# A nanobody against a plasmid stabilization system protein

The target was a plasmid stabilization system protein from Nitrosomonadales, or possibly one domain of it.

Target sequence: MPVRFASSAEADLLDLWLVIAEDNLTAADTVLDSIYGTAMLIGTQPEMGRARPELAEGLRSFPTKTPYNIFYLPDSDGVIVIRVLRHARDIDAEFF

Starting nanobody, numbered sequentially along the chain: EVQLVESGGGLVQAGGSLRLSCVASGITLKGRFTAWYRQPPGNERDWVATIDKDGGTEADSVKGRFTVSRDNAKNTLYLQMNSLEPEDTATYYCWDLKGNIWGQGTLVTVSS

The predicted pose of the binder on its target:
Amino acid sequence: MPVRFASSAEADLLDLWLVIAEDNLTAADTVLDSIYGTAMLIGTQPEMGRARPELAEGLRSFPTKTPYNIFYLPDSDGVIVIRVLRHARDIDAEFF
Amino acid sequence: EVQLVESGGGLVQAGGSLRLSCVASGITLKGRFTAWYRQPPGNERDWVATIDKDGGTEADSVKGRFTVSRDNAKNTLYLQMNSLEPEDTATYYCWDLKGNIWGQGTLVTVSS
């Protein structure tokens, strides 16, 4: 069902695309496509990501094949993606 | 003590408008991920809109009719609801993600 992106997730996607595209436009598009594909998969099974209550209650995360993880909230008929962040980054509740 | 208090609900005819307010105390809303949800009578709570540091996003079912906004000076979240339909009848709640704080809700009834 629907996968929605909060404004901060769209900003994350633009930022990561711009950084990668500086070196390789095709790679930037490929990374974005992979992230969107993973988001669509999560939308079909919102409970598949790891629960992250230490960051915020209700929050889940799921790794992509890229260096980025998707952070999202399940909704009654889909998901709301709230951040897309590098998996090696030191993440705390401030990001949410 | 953190509180979110909704107001502005009421009875309105289809096609009408309402503006809901959610006043926060004990937290500062600027930069936070906050949201409006609604619970129609006898149904589950549904997402309506979010606002975060980069702007607002509305659910497809209300896009173009509802707009979420925030007044940081008043520490208040708003939901502007236009072109209301009977299907919009629900109790509307504001919510803060980081604190997992819900308001007590404000009832909106849209008559045909």

Every structure and binding outcome here was computed, and none was measured in an experiment.

1. The first design had threonine in place of Gly55, in the binder's CDR2. Interaction with the target was predicted to be strongly disfavoured relative to the starting nanobody, which served as the reference. Gly55 had made a backbone hydrogen bond to the target's Ser7, whereas the variant had no reliable binding pose. Glycine allows backbone angles and close approaches that a branched residue resists, and the loop may have needed that freedom.

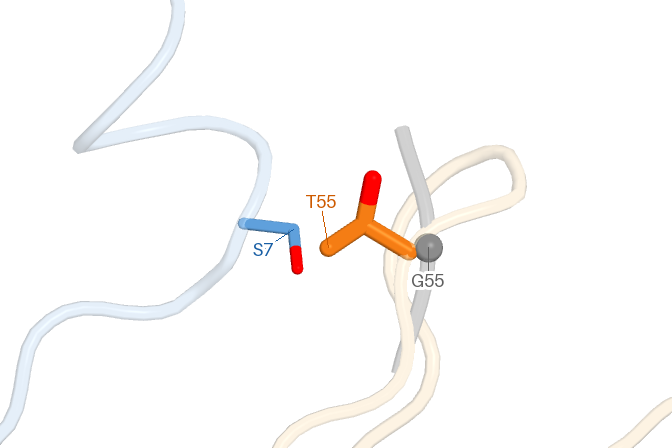
Threonine in place of Gly55, overlaid on the reference pose near the target's Ser7, with the old side chain gray, the new one orange and target residues blue. Only one of the repeated predictions is pictured each time, with dashes for its possible hydrogen bonds; the text follows the consensus of the predictions, so the two can differ.

2. With serine in place of Thr28, in CDR1, the binder's predicted affinity fell sharply. Thr28 had no consistent contact with the target, yet losing its methyl group left the complex without a dependable pose. The contacts did not explain this result.

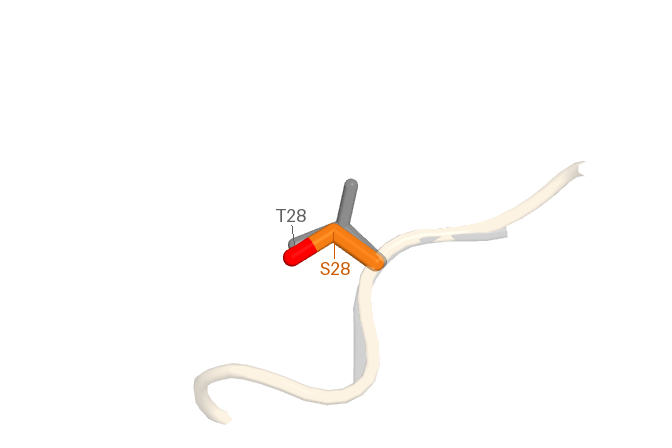
Serine in place of Thr28, overlaid on the reference pose, with no target residue close enough to draw.

3. The design with tyrosine in place of Trp95, in CDR3, was expected to bind far less tightly than the reference. Trp95 had rested against Leu73, on a strand of the target, but the variant could not be placed with confidence. Tyrosine has a smaller ring system and a polar hydroxyl, so it may have covered the leucine less well.

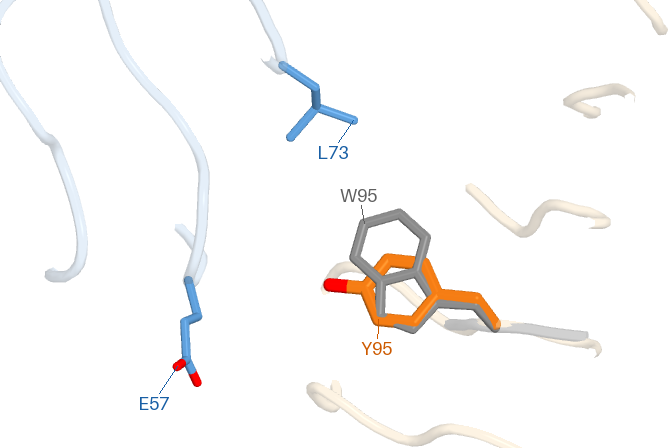
Tyrosine in place of Trp95, overlaid on the reference pose near the target's Glu57 and Leu73.

4. With aspartate in place of Gly55, the modelled interaction was strongly disfavoured. The reference's backbone hydrogen bond to the target's Ser7 again gave way to an uncertain pose. Since neutral threonine and charged aspartate fared alike, the likelier problem was having a side chain here at all.

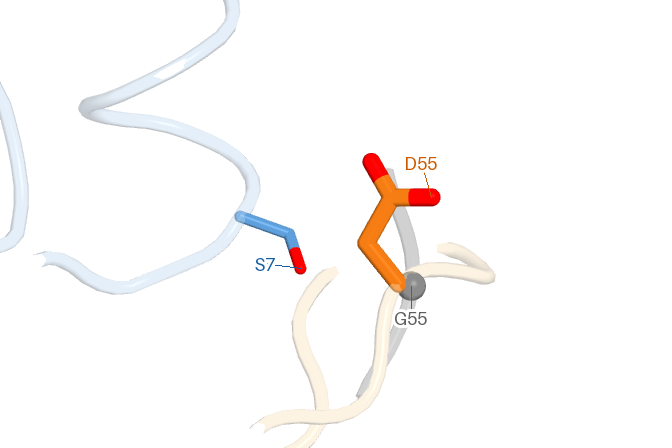
Aspartate in place of Gly55, overlaid on the reference pose near the target's Ser7.

5. When serine was introduced in place of Thr57, in CDR2, computed affinity dropped steeply. Thr57 had formed hydrogen bonds with the target's Ser7, including its backbone, while the variant found no settled pose. Serine kept the hydroxyl, which suggested that threonine's branched shape mattered, perhaps by steadying the local backbone.

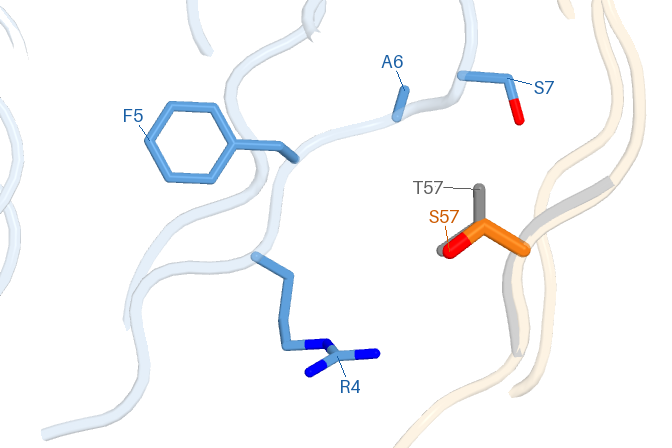
Serine in place of Thr57, overlaid on the reference pose near the target's Arg4, Phe5, Ala6 and Ser7.

6. The design carrying leucine in place of Glu58, also in CDR2, was predicted to bind much more weakly than the reference. Glu58 had made no lasting contact with the target, and the variant's placement was unreliable. The edit exchanged a charged side chain for a hydrophobic one, but no lost contact accounted for the drop.

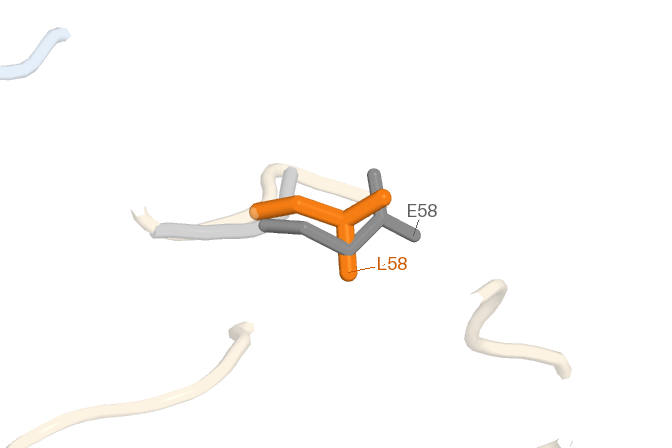
Leucine in place of Glu58, with no target residue close enough to draw.

7. With phenylalanine in place of Leu97, in CDR3, interaction was computed to be heavily disfavoured. Leu97 had nestled against the target's Ala56 and Leu73, and no trustworthy pose emerged after the edit. Both side chains are hydrophobic, so shape was the more plausible cause: a flat, rigid ring may not have fitted where leucine did.

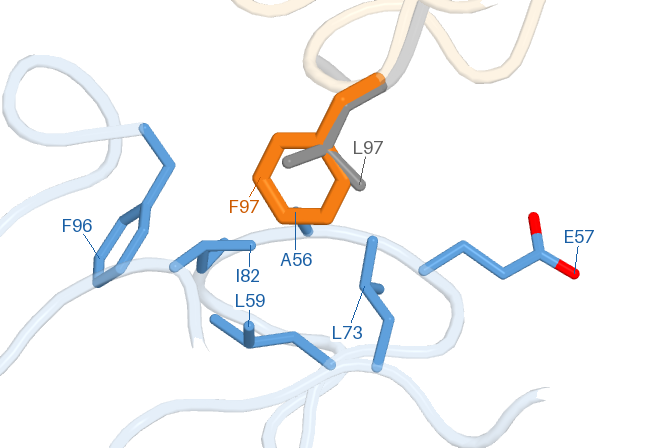
Phenylalanine in place of Leu97, overlaid on the reference pose near target residues including Ala56, Leu73 and Ile82.

8. With isoleucine in place of Thr50, in CDR2, predicted affinity rose, and this design became the reference. Thr50 had only grazed the target's Ala6, and Ile50 similarly grazed Leu73. The larger changes lay elsewhere: the binder's Phe33 gained packing against the target's Ser8, Arg83 and Phe96, while the binder's Asp54 lost contact with Ala11. Isoleucine keeps threonine's branching but is wholly nonpolar, and it may have helped the binder settle differently against this largely hydrophobic patch.

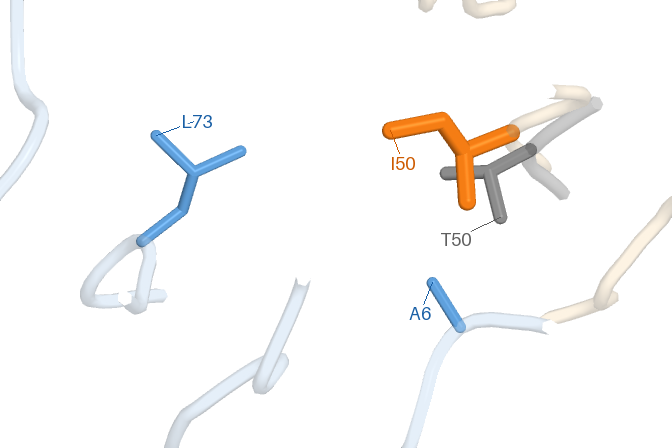
Isoleucine in place of Thr50, near the target's Ala6 and Leu73.

9. The design with lysine in place of Ile50 was modelled as binding far less tightly than the new reference. Ile50 had lightly touched the target's Leu73, whereas the lysine variant had no well-defined pose. A long, charged side chain is costly to shield from water. Taken together, threonine, isoleucine and lysine suggested a preference for a compact, nonpolar residue, so Ile50 was kept.

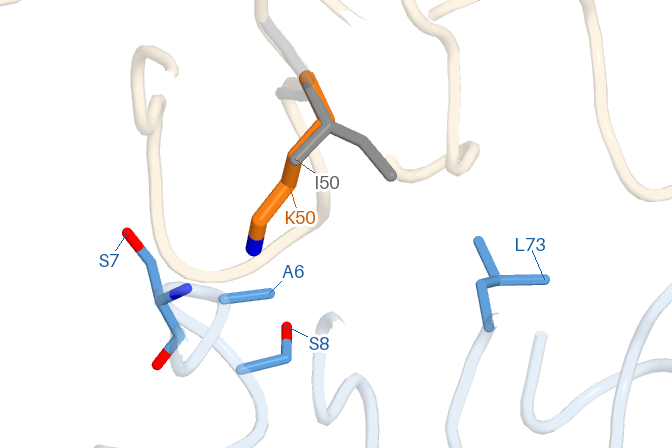
Lysine in place of Ile50, overlaid on the reference pose near the target's Ala6, Ser7, Ser8 and Leu73.

10. With aspartate in place of Thr57, the predicted interaction was strongly disfavoured. In the reference, Thr57 by now only brushed the target's Arg4, Phe5, Ala6 and Ser7, and the variant lacked a credible pose. The nearby arginine might have seemed a partner for a negative charge, but no benefit appeared. Like serine, aspartate lacks threonine's branching next to the backbone.

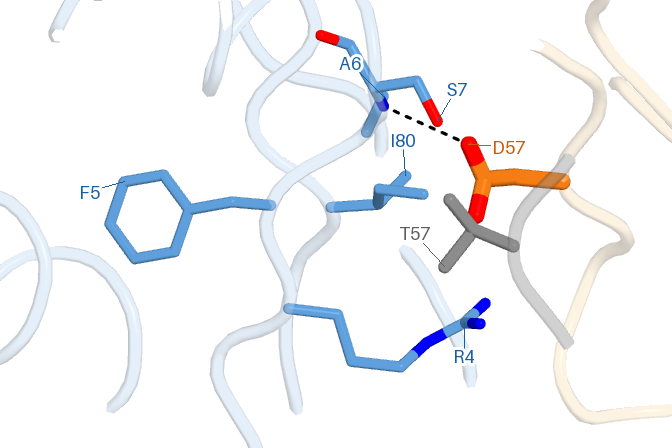
Aspartate in place of Thr57, near the target's Arg4, Phe5, Ala6, Ser7 and Ile80.

11. With tryptophan in place of Phe33, in CDR1, expected affinity fell a long way. Phe33 had lain against the target's Ser8, Ile82, Arg83 and Phe96, but the variant could not be positioned reliably. With neighbours from several parts of the target chain, the phenyl ring probably had little spare room, and the larger indole may have crowded them.

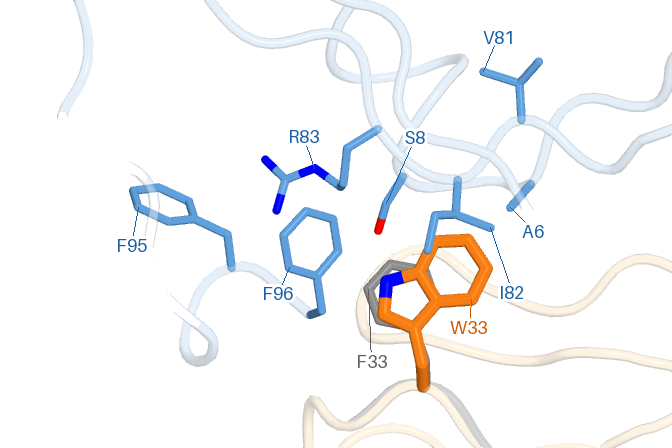
Tryptophan in place of Phe33, overlaid on the reference pose near target residues including Ser8, Ile82, Arg83 and Phe96.

12. The design with histidine in place of Thr57 was predicted to bind far more weakly than the reference. Threonine's light contacts with the target's Arg4 through Ser7 gave way to an unresolved pose. Smaller, charged and ring-bearing replacements had all cost heavily, which pointed to threonine's particular shape more than to any single hydrogen bond.

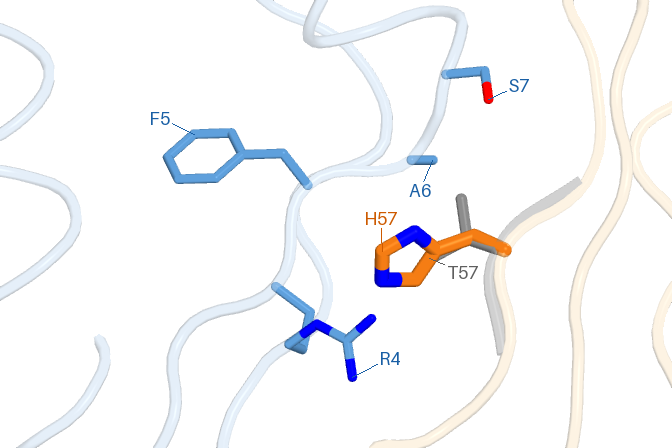
Histidine in place of Thr57, overlaid on the reference pose near the target's Arg4, Phe5, Ala6 and Ser7.

13. With tyrosine in place of Asn100, in CDR3, the computed interaction was greatly disfavoured. Asn100 had sat against Glu57, in a loop of the target, and the variant yielded no dependable pose. A small polar amide is a comfortable neighbour for a carboxylate. Tyrosine can also donate a hydrogen bond, but its ring may have been too bulky here.

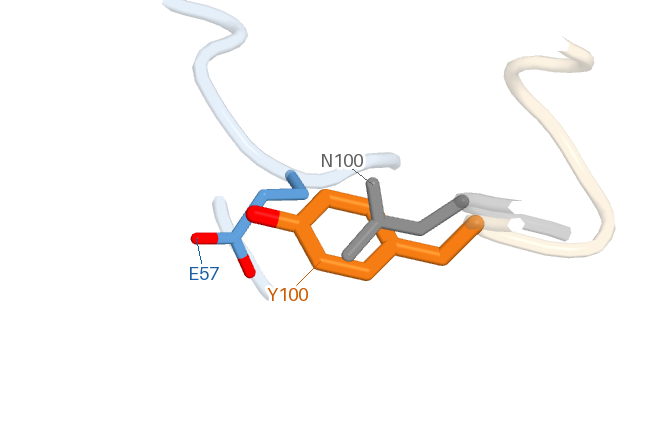
Tyrosine in place of Asn100, overlaid on the reference pose near the target's Glu57.

14. With asparagine in place of Thr34, in CDR1, predicted affinity rose, and this design became the reference, still carrying Ile50. Neither residue made a persistent contact with the target, so the contacts did not explain the gain. An indirect effect through the neighbouring Phe33 was conceivable but unproven.

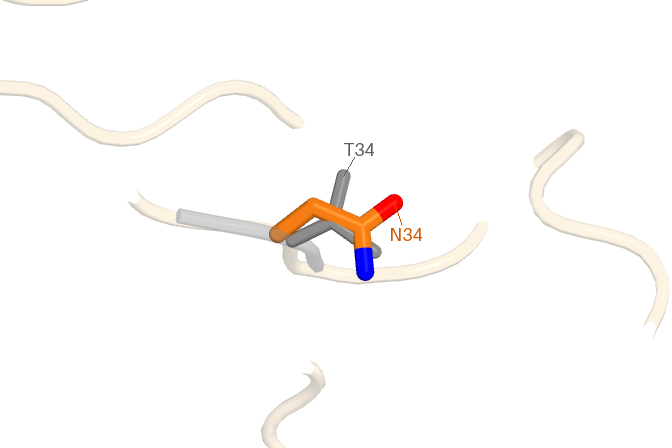
Asparagine in place of Thr34, with no target residue close enough to draw.

15. The design with tyrosine in place of Asp54, in CDR2, was expected to bind more tightly than the reference and succeeded it, keeping Asn34 and Ile50. Asp54 had leaned on the target's Ser7 and Ser8 and hydrogen bonded to Ser8. Tyr54 gave up that bond but stayed against both serines and reached Ala11. These small helical residues offer a shallow surface for a ring to lie on, and the broader packing apparently outweighed the lost bond.

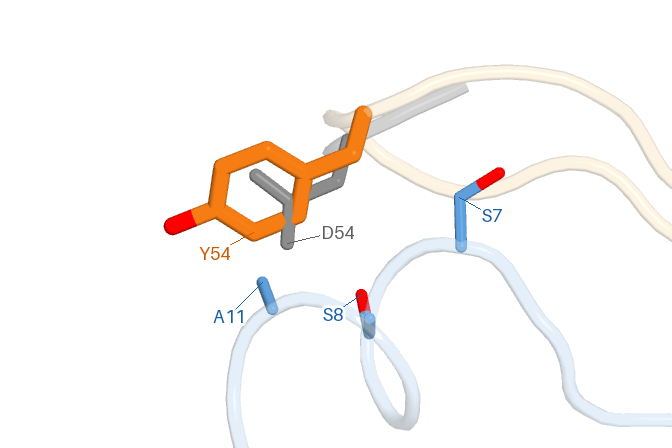
Tyrosine in place of Asp54, near the target's Ser7, Ser8 and Ala11.

16. With phenylalanine in place of Gly56, in CDR2, the modelled interaction was disfavoured, and the reference stood. Like the glycine, Phe56 only skimmed the target's Ser7. Meanwhile the binder lost backbone hydrogen bonds between its Gly55 and Ser7 and between its Trp47 and the target's Asp75. An unfavourable approach of the binder's Asp46 to Asp75 also disappeared, evidently without compensating. The ring may have shifted the binder while adding little packing.

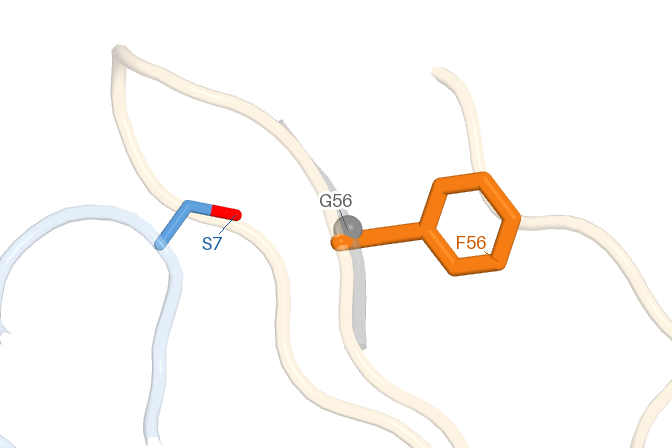
Phenylalanine in place of Gly56, near the target's Ser7.

The best design overall was the fifteenth, with asparagine in place of Thr34, isoleucine in place of Thr50 and tyrosine in place of Asp54. It was predicted to bind far better than the starting nanobody, through a confidently modelled interface.

Final sequence: EVQLVESGGGLVQAGGSLRLSCVASGITLKGRFNAWYRQPPGNERDWVAIIDKYGGTEADSVKGRFTVSRDNAKNTLYLQMNSLEPEDTATYYCWDLKGNIWGQGTLVTVSS

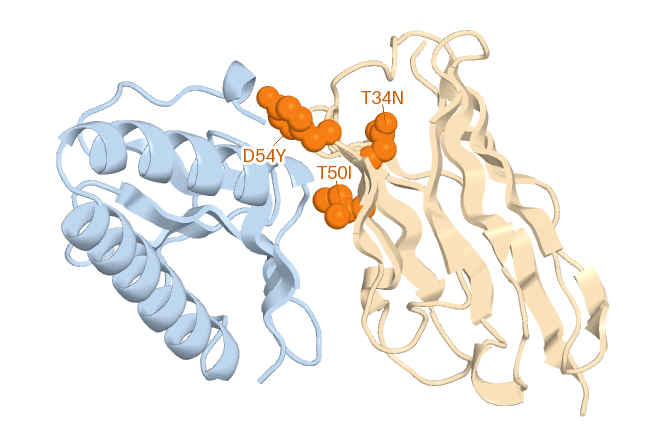
The whole final complex, with the target pale blue, the binder pale orange and side chains that differ from the start as orange spheres.

The predictions favoured a binder that covered the target's nonpolar surface with closely fitting side chains. The binder's Phe33 met Ser8, Ile82, Arg83 and Phe96, while its Trp95 and Leu97 shared Leu73, with Leu97 also reaching Ala56. Compact, nonpolar Ile50 seemed to support this arrangement. Nearby, the binder's Asn100 rested against Glu57, and its Lys98 against Ala93 and Phe96.

Around the target's Ser7, Ser8 and Ala11, the predictions favoured an aromatic ring at binder position 54, together with hydrogen bonds from Asp52 and the backbone of Gly55. The framework contributed too, although no edit tested it: the binder's Trp47 lay against Arg4 and Ile80 and made a backbone hydrogen bond to Asp75, its Asp60 formed a salt bridge with Arg4, and its Asp46 hydrogen bonded to Ser76. Like charges remained close between the binder's Asp46 and Lys63 and the target's Asp75 and Arg4, respectively.

The predictions argued against replacing the binder's Gly55, Gly56 or Thr57, putting lysine at position 50, enlarging positions 33, 97 or 100, or shrinking Trp95. They also favoured Asn34 and retaining Thr28 and Glu58, whose backbone hydrogen bonded to the target's Arg4 in the final model. Even positions with no consistent target contact could therefore change predicted binding.